The target is an IclR family transcriptional regulator from Pseudonocardiaceae.

Target sequence: MADGPDNRHTPRSAGLRRDMDLLGALAERGGSAGLGTSELAERTGRQQSQVSRALAALADEGLVEREPGSRRYALGWRLFALAARTAEARLVDRAALVLRALANDLGENAHLCRLHGSTVATLLTAEPGGGIPDVHWDIADVPIAITSAGRVLLAEHTADEVAALLREAGAPATQLTSVMRRIGQAARIGYAIVDREFSATLAGASAPVRDFRGAVVAAINVSGSATALGGRLDGIGLATATAATRLSEKLGYGGNKSPTLS

Starting nanobody, numbered sequentially along the chain: QVQLQESGGGLVQPGGSLRLSCAASGDIFLITRIGWYRQSPGKQRELVATINFQGRTTHVYSVKGRFTISRENAKNAWYLQMNSLKPEDTGVYYCHASLIYRPSSWGQGTQVTVSS

The two are predicted to dock like this:
């Protein structure tokens, strides 16, 4: 069947996508206690018999586990083992308390983001007053260069690289100068702000997370309604930058400072 | 957190019209795209139409010219106007919101039945 949905990165196997949809449904809020075949069929828009066979195959691979004495399924241990081997696991582990503190201090959602190809992926979200930050993996459905997270994440990209990202996103080539200026401003100030730029109701700030090499490996983003954040954006930007520096220090950034010995 | 509530479904004769509504609440400032999907009996859920943050719309070939997606920002609501309905348009219609920085959200669905 023709690719009807927006697919920025290539043809994909329909079978793999369907399996990932089932895993995603089990990972959603409300799915952690396990879901039955009929509910999974409803959530994924698939026939129950197809879902039942797919779940059995996933269970054989250890990617899901069927609860004894019921027909409920939950995410399996093999996923944990695979995830523990990713660079993201270390980053997410170090970020959780930093994001929670930031969200609580600002009263707004805080997100950990990184580049994924030409887009922004979100790995972790903390809500104000919430418990454990919500680990997820979501690709932004907006051009990276017009988000505050993207402007921070692109700090080390050349103009040619940013131009290629704009072309891939279908953005006018005339936007390159403005985008590069915004990236440069974020690098100088230590954070980027958006205030109703691509959405009439969104405002937010982002700041870079750097590893021991000084390379930008992620961004912390704080986003909220433009009404709620209005006159606070520079203060939010500074708080976000402080949190990003704290996380960067946990990743070894700044360890080359001279000690104050003499 | 975005919650979506569909309404406007029902029973209609072939050639008739319906307007589906999708009302959003919660962190609506995160919404980057709204889509309408449908699931016909015995088939998988399929895309029908989308509208993004810039107002750009898409419609799948089978509904182009008959269905129109639109939005009303003042009410945080999106619509699917469905004209010239056919029996094959029968199914459950779902509203879907793509979000920046968060997982997408689905509504509960609304039944559309076009009786021949």

All structures and binding outcomes here are computational predictions, and none has been measured.

## Candidate 1

Asp27→Gly + Phe53→Asp + Ser98→Arg is predicted to be severely damaging, so the starting nanobody remains the template. The variant cannot be placed reliably on the target. Asp27 and Ser98 only graze the target in the template, but Phe53 in CDR2 rests on a hydrophobic patch of target Val142, Pro143, Ile146 and Phe198. A carboxylate plausibly suits that surface poorly.

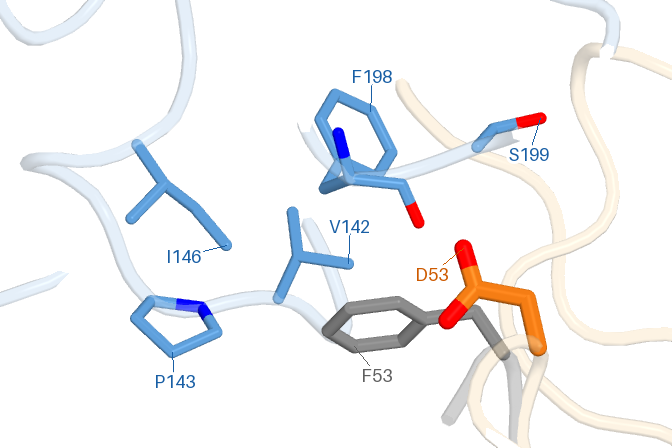
Phe53→Asp beside target Val142, Pro143, Ile146 and Phe198, with the old side chain gray, the new one orange and target residues blue. Only one of the repeated predictions is pictured each time, with dashes for its possible hydrogen bonds; the discussion ignores those that don't recur across predictions.

## Candidate 2

Phe53→Trp + Tyr101→Arg + Pro103→Gly also underperforms badly in silico, with no dependable pose. The template's Tyr101, in CDR3, nestles among target His111, Cys113, Ala149, Asn221 and Ser223 and hydrogen-bonds to Asn221. Arginine may fit this largely uncharged pocket poorly. Glycine also removes the proline ring that lies against target His136 and Asp138.

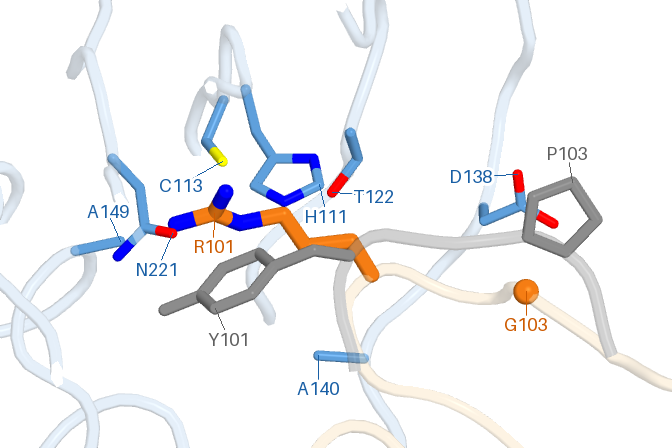
Tyr101→Arg and Pro103→Gly near target His111, Cys113, Asp138 and Asn221.

## Candidate 3

Phe29→Tyr + Thr32→Leu + Tyr101→His is predicted to bind much worse. In the template, CDR1 sets Phe29 against target Thr201, Leu202, Gly224 and Ser225, and Thr32 against target Val142. Histidine keeps a ring at 101 but may be too short for tyrosine's role. With no trustworthy pose, the three effects cannot be separated.

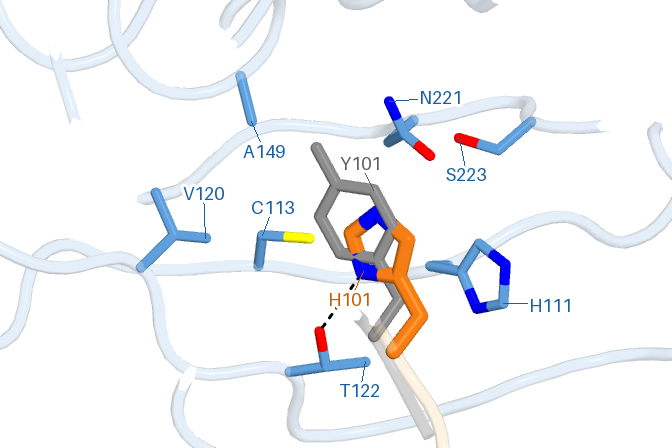
Tyr101→His among target His111, Cys113, Ala149 and Asn221.

## Candidate 4

Phe29→Gln + Arg56→Asn + Arg102→Gly outperforms the template in silico and takes its place. Gln29 covers the same target residues as phenylalanine did, so that spot does not require a ring. Position 56 in CDR2 has no lasting contact either way.

Position 102 gives up a salt bridge to target Glu127 and packing against target His111 and Thr125, and gains a backbone hydrogen bond to target Thr122. Glycine's flexibility may let the loop settle differently. The nanobody's Thr32 and Ile100 now reach target Phe198 and Leu202, respectively, while Pro103 loses its contacts.

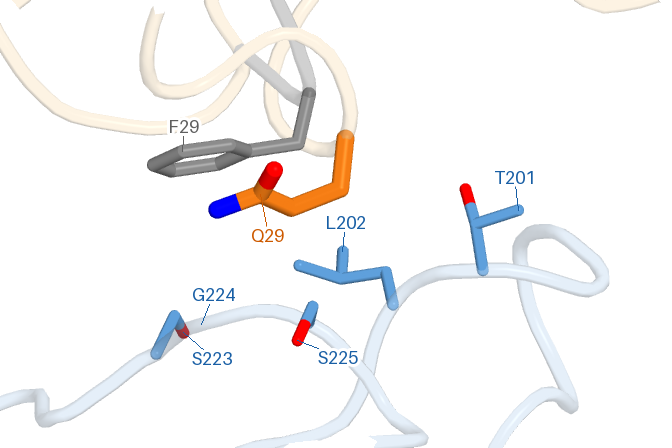
Phe29→Gln against target Thr201, Leu202, Gly224 and Ser225.

## Candidate 5

Asp27→Leu + Phe53→Gln + Ser104→Arg is predicted to be tolerated, with about the same result as the template, which is retained. Leu27 replaces a hydrogen bond to target Asn109 with packing. Gln53 leaves target Val142 but lies against target Phe198 and Ser199. Arg104 in CDR3 keeps a backbone hydrogen bond to target Asp138 and adds salt bridges to target Asp3 and Asp138. Gains and losses may simply cancel.

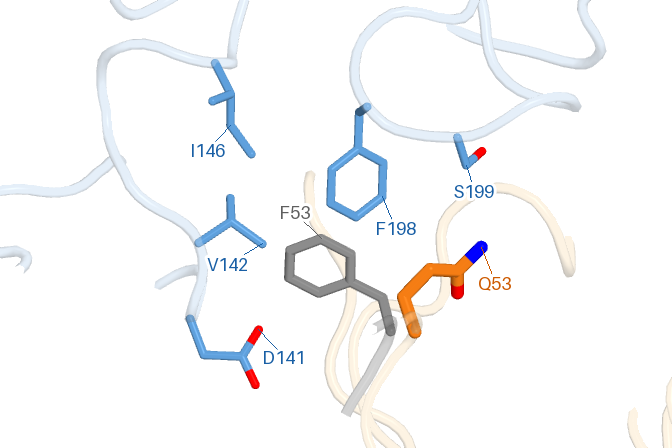
Phe53→Gln near target Val142, Phe198 and Ser199.

## Candidate 6

Thr32→Trp + Arg33→Thr + Phe53→Thr is predicted to be advantageous and becomes the template. Trp32 spreads across target Asp141, Val142, Pro143, Ile146 and Phe198 and hydrogen-bonds to Asp141. Thr53 only brushes the target, and Thr33 keeps a hydrogen bond to target Asp141 in place of arginine's salt bridge.

In effect, CDR1 now supplies the aromatic ring for the hydrophobic patch that CDR2 originally covered. The broad indole plausibly makes up for some lost packing by the nanobody's Ile100, though the three substitutions share the credit.

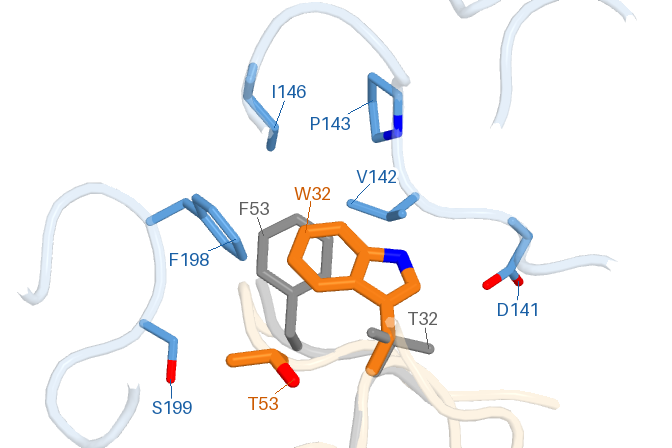
Thr32→Trp and Phe53→Thr at target Asp141, Val142, Pro143, Ile146 and Phe198.

## Candidate 7

With Trp32→Ser + Thr53→Phe + Pro103→Gly, predicted binding is far worse and no convincing pose emerges. Serine is too small to cover the patch as Trp32 does, and restoring Phe53 does not rescue this combination. Removing Pro103, which again touches target His136 in the template, may also loosen CDR3 by placing two glycines in a row.

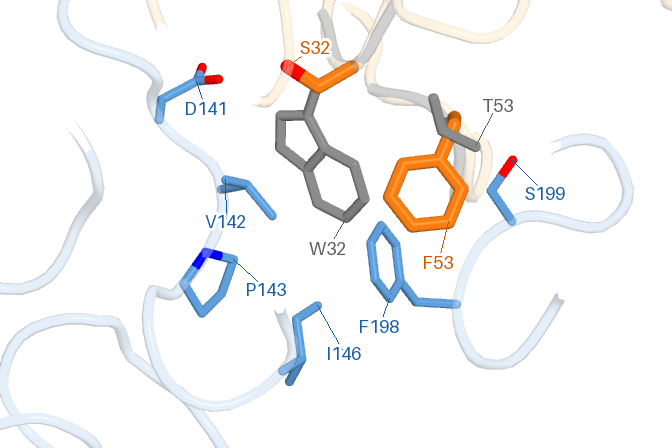
Trp32→Ser and Thr53→Phe beside target Val142, Pro143, Ile146 and Phe198.

## Candidate 8

Gln29→Arg + Gly102→Ser underperforms by a wide margin in silico, leaving no reliable pose. Arginine brings a charge to the neutral surface around target Thr201 and Leu202. Serine might disturb the backbone shape that lets Gly102 bond to target Thr122, although the starting nanobody accommodates a larger residue there.

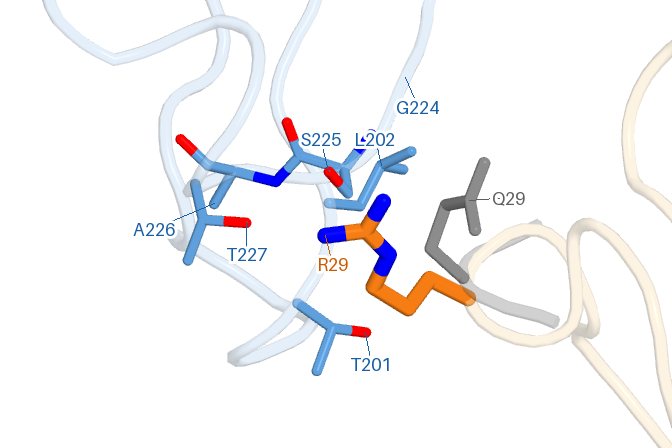
Gln29→Arg near target Thr201, Leu202, Gly224 and Ser225.

## Candidate 9

Gln29→Met + Leu30→Gln + Ile100→Leu is predicted to be highly damaging. In the template, Leu30 lightly touches target Asn109, His111, Leu202 and Ser223, and Ile100 leans on target Phe198. Glutamine makes position 30 more polar and leucine shifts the branch point at 100. The variant has no credible pose, and the old contacts do not explain so large a drop.

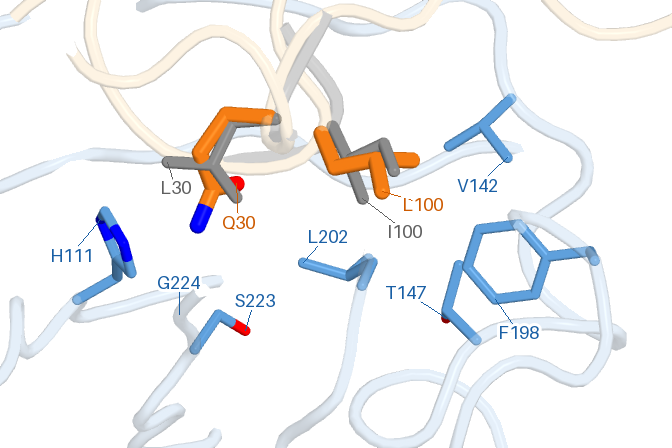
Ile100→Leu and Leu30→Gln near target His111, Phe198, Leu202 and Ser223.

## Candidate 10

Leu99→Met + Ser104→Arg is predicted to bind better, and both substitutions enter the template. Met99 in CDR3 only skims target Ala140, as leucine did. Arg104 retains the backbone hydrogen bond to target Asp138 and adds a bond to the backbone of target Ile139, perhaps thanks to its longer reach. The salt bridges of candidate 5 do not appear here, so charge pairing is not an evident explanation.

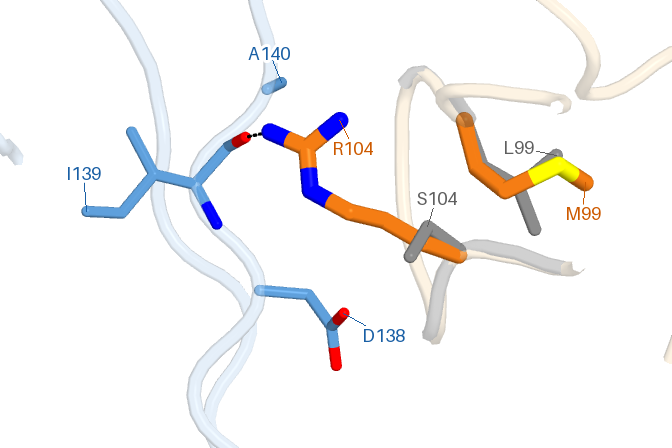
Ser104→Arg and Leu99→Met alongside target Asp138, Ile139 and Ala140.

## Candidate 11

Tyr101→Pro + Arg104→Ser falls far below the template in silico and yields no dependable pose. The template's Tyr101 packs against target His111, Cys113, Val120, Ala149 and Asn221, with hydrogen bonds to Asn221 and the Ala149 backbone. Proline cannot fill that space and restricts the loop. Because earlier templates dock with Ser104, the tyrosine is the likelier loss.

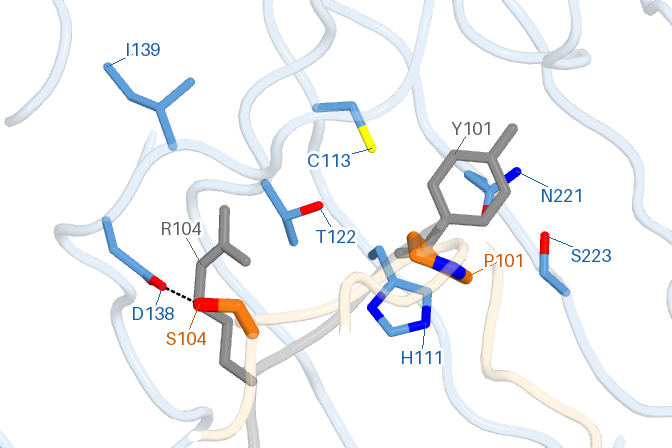
Tyr101→Pro and Arg104→Ser near target His111, Cys113, Asp138, Ile139 and Asn221.

## Candidate 12

Tyr101→Phe + Gly102→Arg is predicted to bind much worse, again without a reliable pose. Phenylalanine keeps the ring but lacks the hydroxyl, which suggests that tyrosine's hydrogen bonding in the pocket matters. The simultaneous return of a bulky arginine at 102, where glycine bonds to target Thr122, keeps that conclusion tentative.

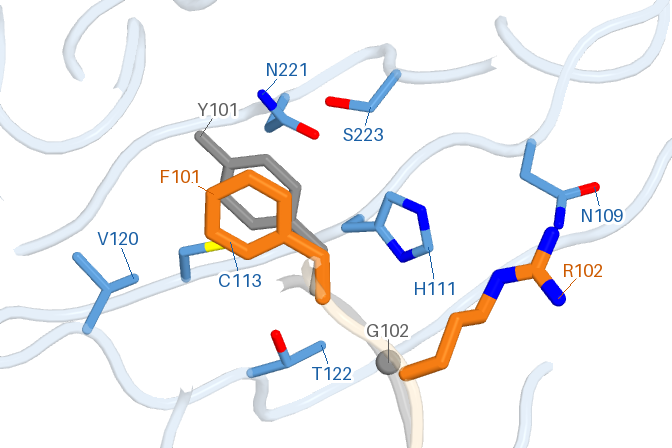
Tyr101→Phe and Gly102→Arg near target His111, Cys113, Thr122 and Asn221.

## Candidate 13

For Trp32→Ser + Tyr101→Arg, the prediction is severely damaging. The pair removes the nanobody's rings from both the patch around target Val142 and the pocket around target His111. The model finds no convincing placement, as might be expected when both broad packing contacts go at once.

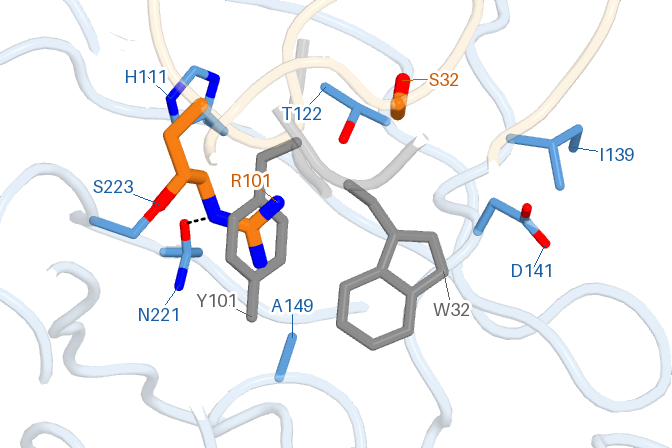
Tyr101→Arg and Trp32→Ser near target His111, Asp141, Ala149 and Asn221.

## Candidate 14

Gln29→Phe + Gly102→Arg + Pro103→Asp heavily underperforms the template in silico. This variant does dock, with Phe29 touching the same target residues as glutamine. Arg102 trades the bond to target Thr122 for salt bridges to target Glu127 and Asp134. Asp103 hydrogen-bonds to target His136 but sits close to the like charge of target Asp138.

The nanobody's Trp32 also loses its packing on target Asp141, and Thr33 loses its hydrogen bond there. These losses and the repulsion may outweigh the new salt bridges.

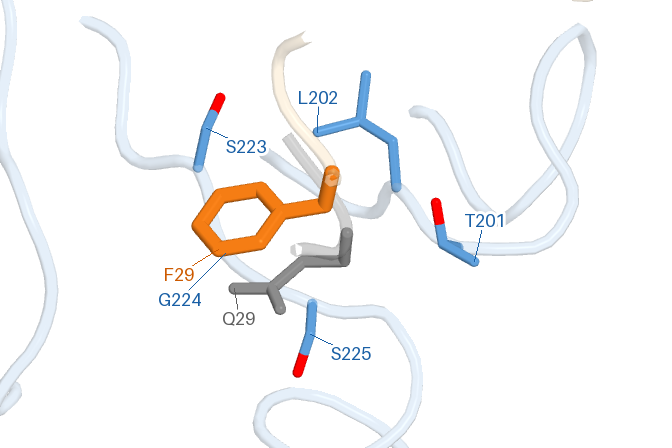
Gln29→Phe against target Thr201, Gly224 and Ser225.

## Candidate 15

Leu30→Thr + Thr53→Pro + Tyr101→Arg is predicted to bind far worse and cannot be positioned with confidence. Threonine shortens a side chain that now rests on target Leu202, and proline may distort CDR2. Arginine in the tyrosine pocket is the main suspect, since it accompanies the same outcome in candidates 2 and 13.

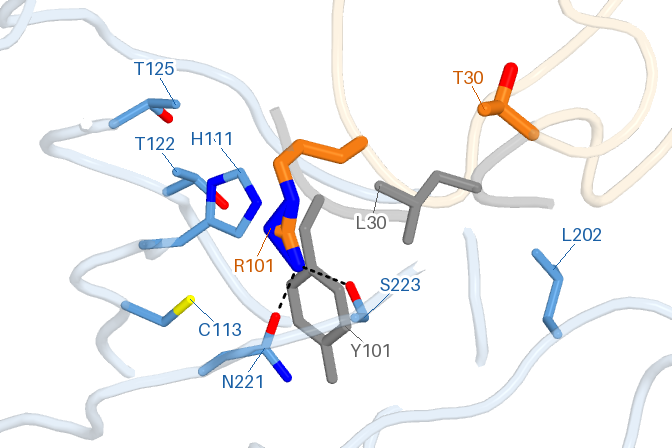
Tyr101→Arg and Leu30→Thr near target His111, Cys113, Leu202 and Asn221.

## Candidate 16

Asp27→Gly + Leu30→Tyr is predicted to be strongly damaging. Tyr30 keeps the contact with target Leu202 and adds packing and hydrogen bonds with target Asn109 and Ser223. Gly27 loses aspartate's hydrogen bond to target Asn109, though it also removes a like charge near target Glu127. The nanobody's Tyr101 slips off target Val120. These contacts do not account well for the size of the decline.

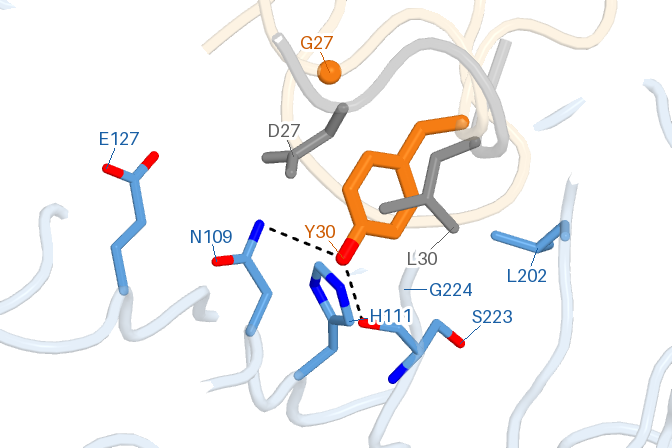
Leu30→Tyr and Asp27→Gly near target Asn109, Glu127, Leu202 and Ser223.

## Candidate 17

Gln29→Leu + Thr53→Glu + Pro103→Ile does much worse in silico, with no reliable pose. Leucine replaces a polar side chain beside target Thr201 and Ser225, glutamate brings a charge near target Phe198, and isoleucine removes the rigid ring next to target His136. Any of these could contribute.

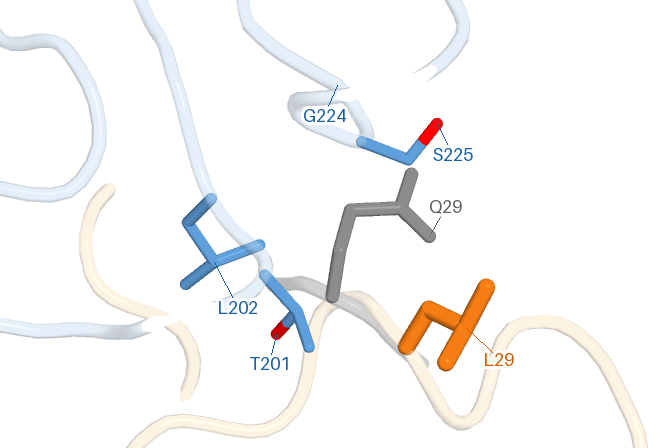
Gln29→Leu beside target Thr201, Leu202, Gly224 and Ser225.

## What the predictions favor

The best design is candidate 10, which carries the substitutions of candidates 4 and 6 along with its own. It is predicted to bind far better than the starting nanobody, with moderate confidence in the modelled interface.

Final sequence: QVQLQESGGGLVQPGGSLRLSCAASGDIQLIWTIGWYRQSPGKQRELVATINTQGNTTHVYSVKGRFTISRENAKNAWYLQMNSLKPEDTGVYYCHASMIYGPRSWGQGTQVTVSS

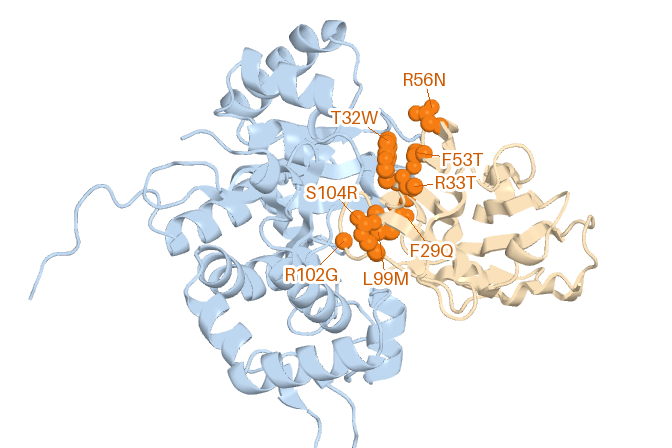
The whole final complex, with the target pale blue, the nanobody pale orange and side chains that differ from the start as orange spheres.

Because substitutions always come in groups, the preferences at single positions are inferences. The predictions favor two aromatic anchors on the nanobody. Tyr101 offers a ring and a hydroxyl to the pocket of target His111, Cys113, Val120, Ala149 and Asn221. Trp32 covers target Val142, Pro143, Ile146 and Phe198, with a small threonine sufficient at 53.

Around these anchors, the models favor neutral Gln29 against target Thr201, Gly224 and Ser225, Leu30 on target Leu202, and Ile100 on target Phe198. Asp27 and Thr33 supply hydrogen bonds to target Asn109 and Asp141, respectively. CDR3 is predicted to do best with flexible Gly102 at target Thr122, rigid Pro103 at target His136 and a long Arg104 along target Asp138 and Ile139.

The predictions argue against replacing Tyr101, shrinking Trp32, or placing acids at 53 or 103. They also caution against adding salt bridges for their own sake, since this target appears to reward well-fitted rings and hydrogen bonds more than charge pairs.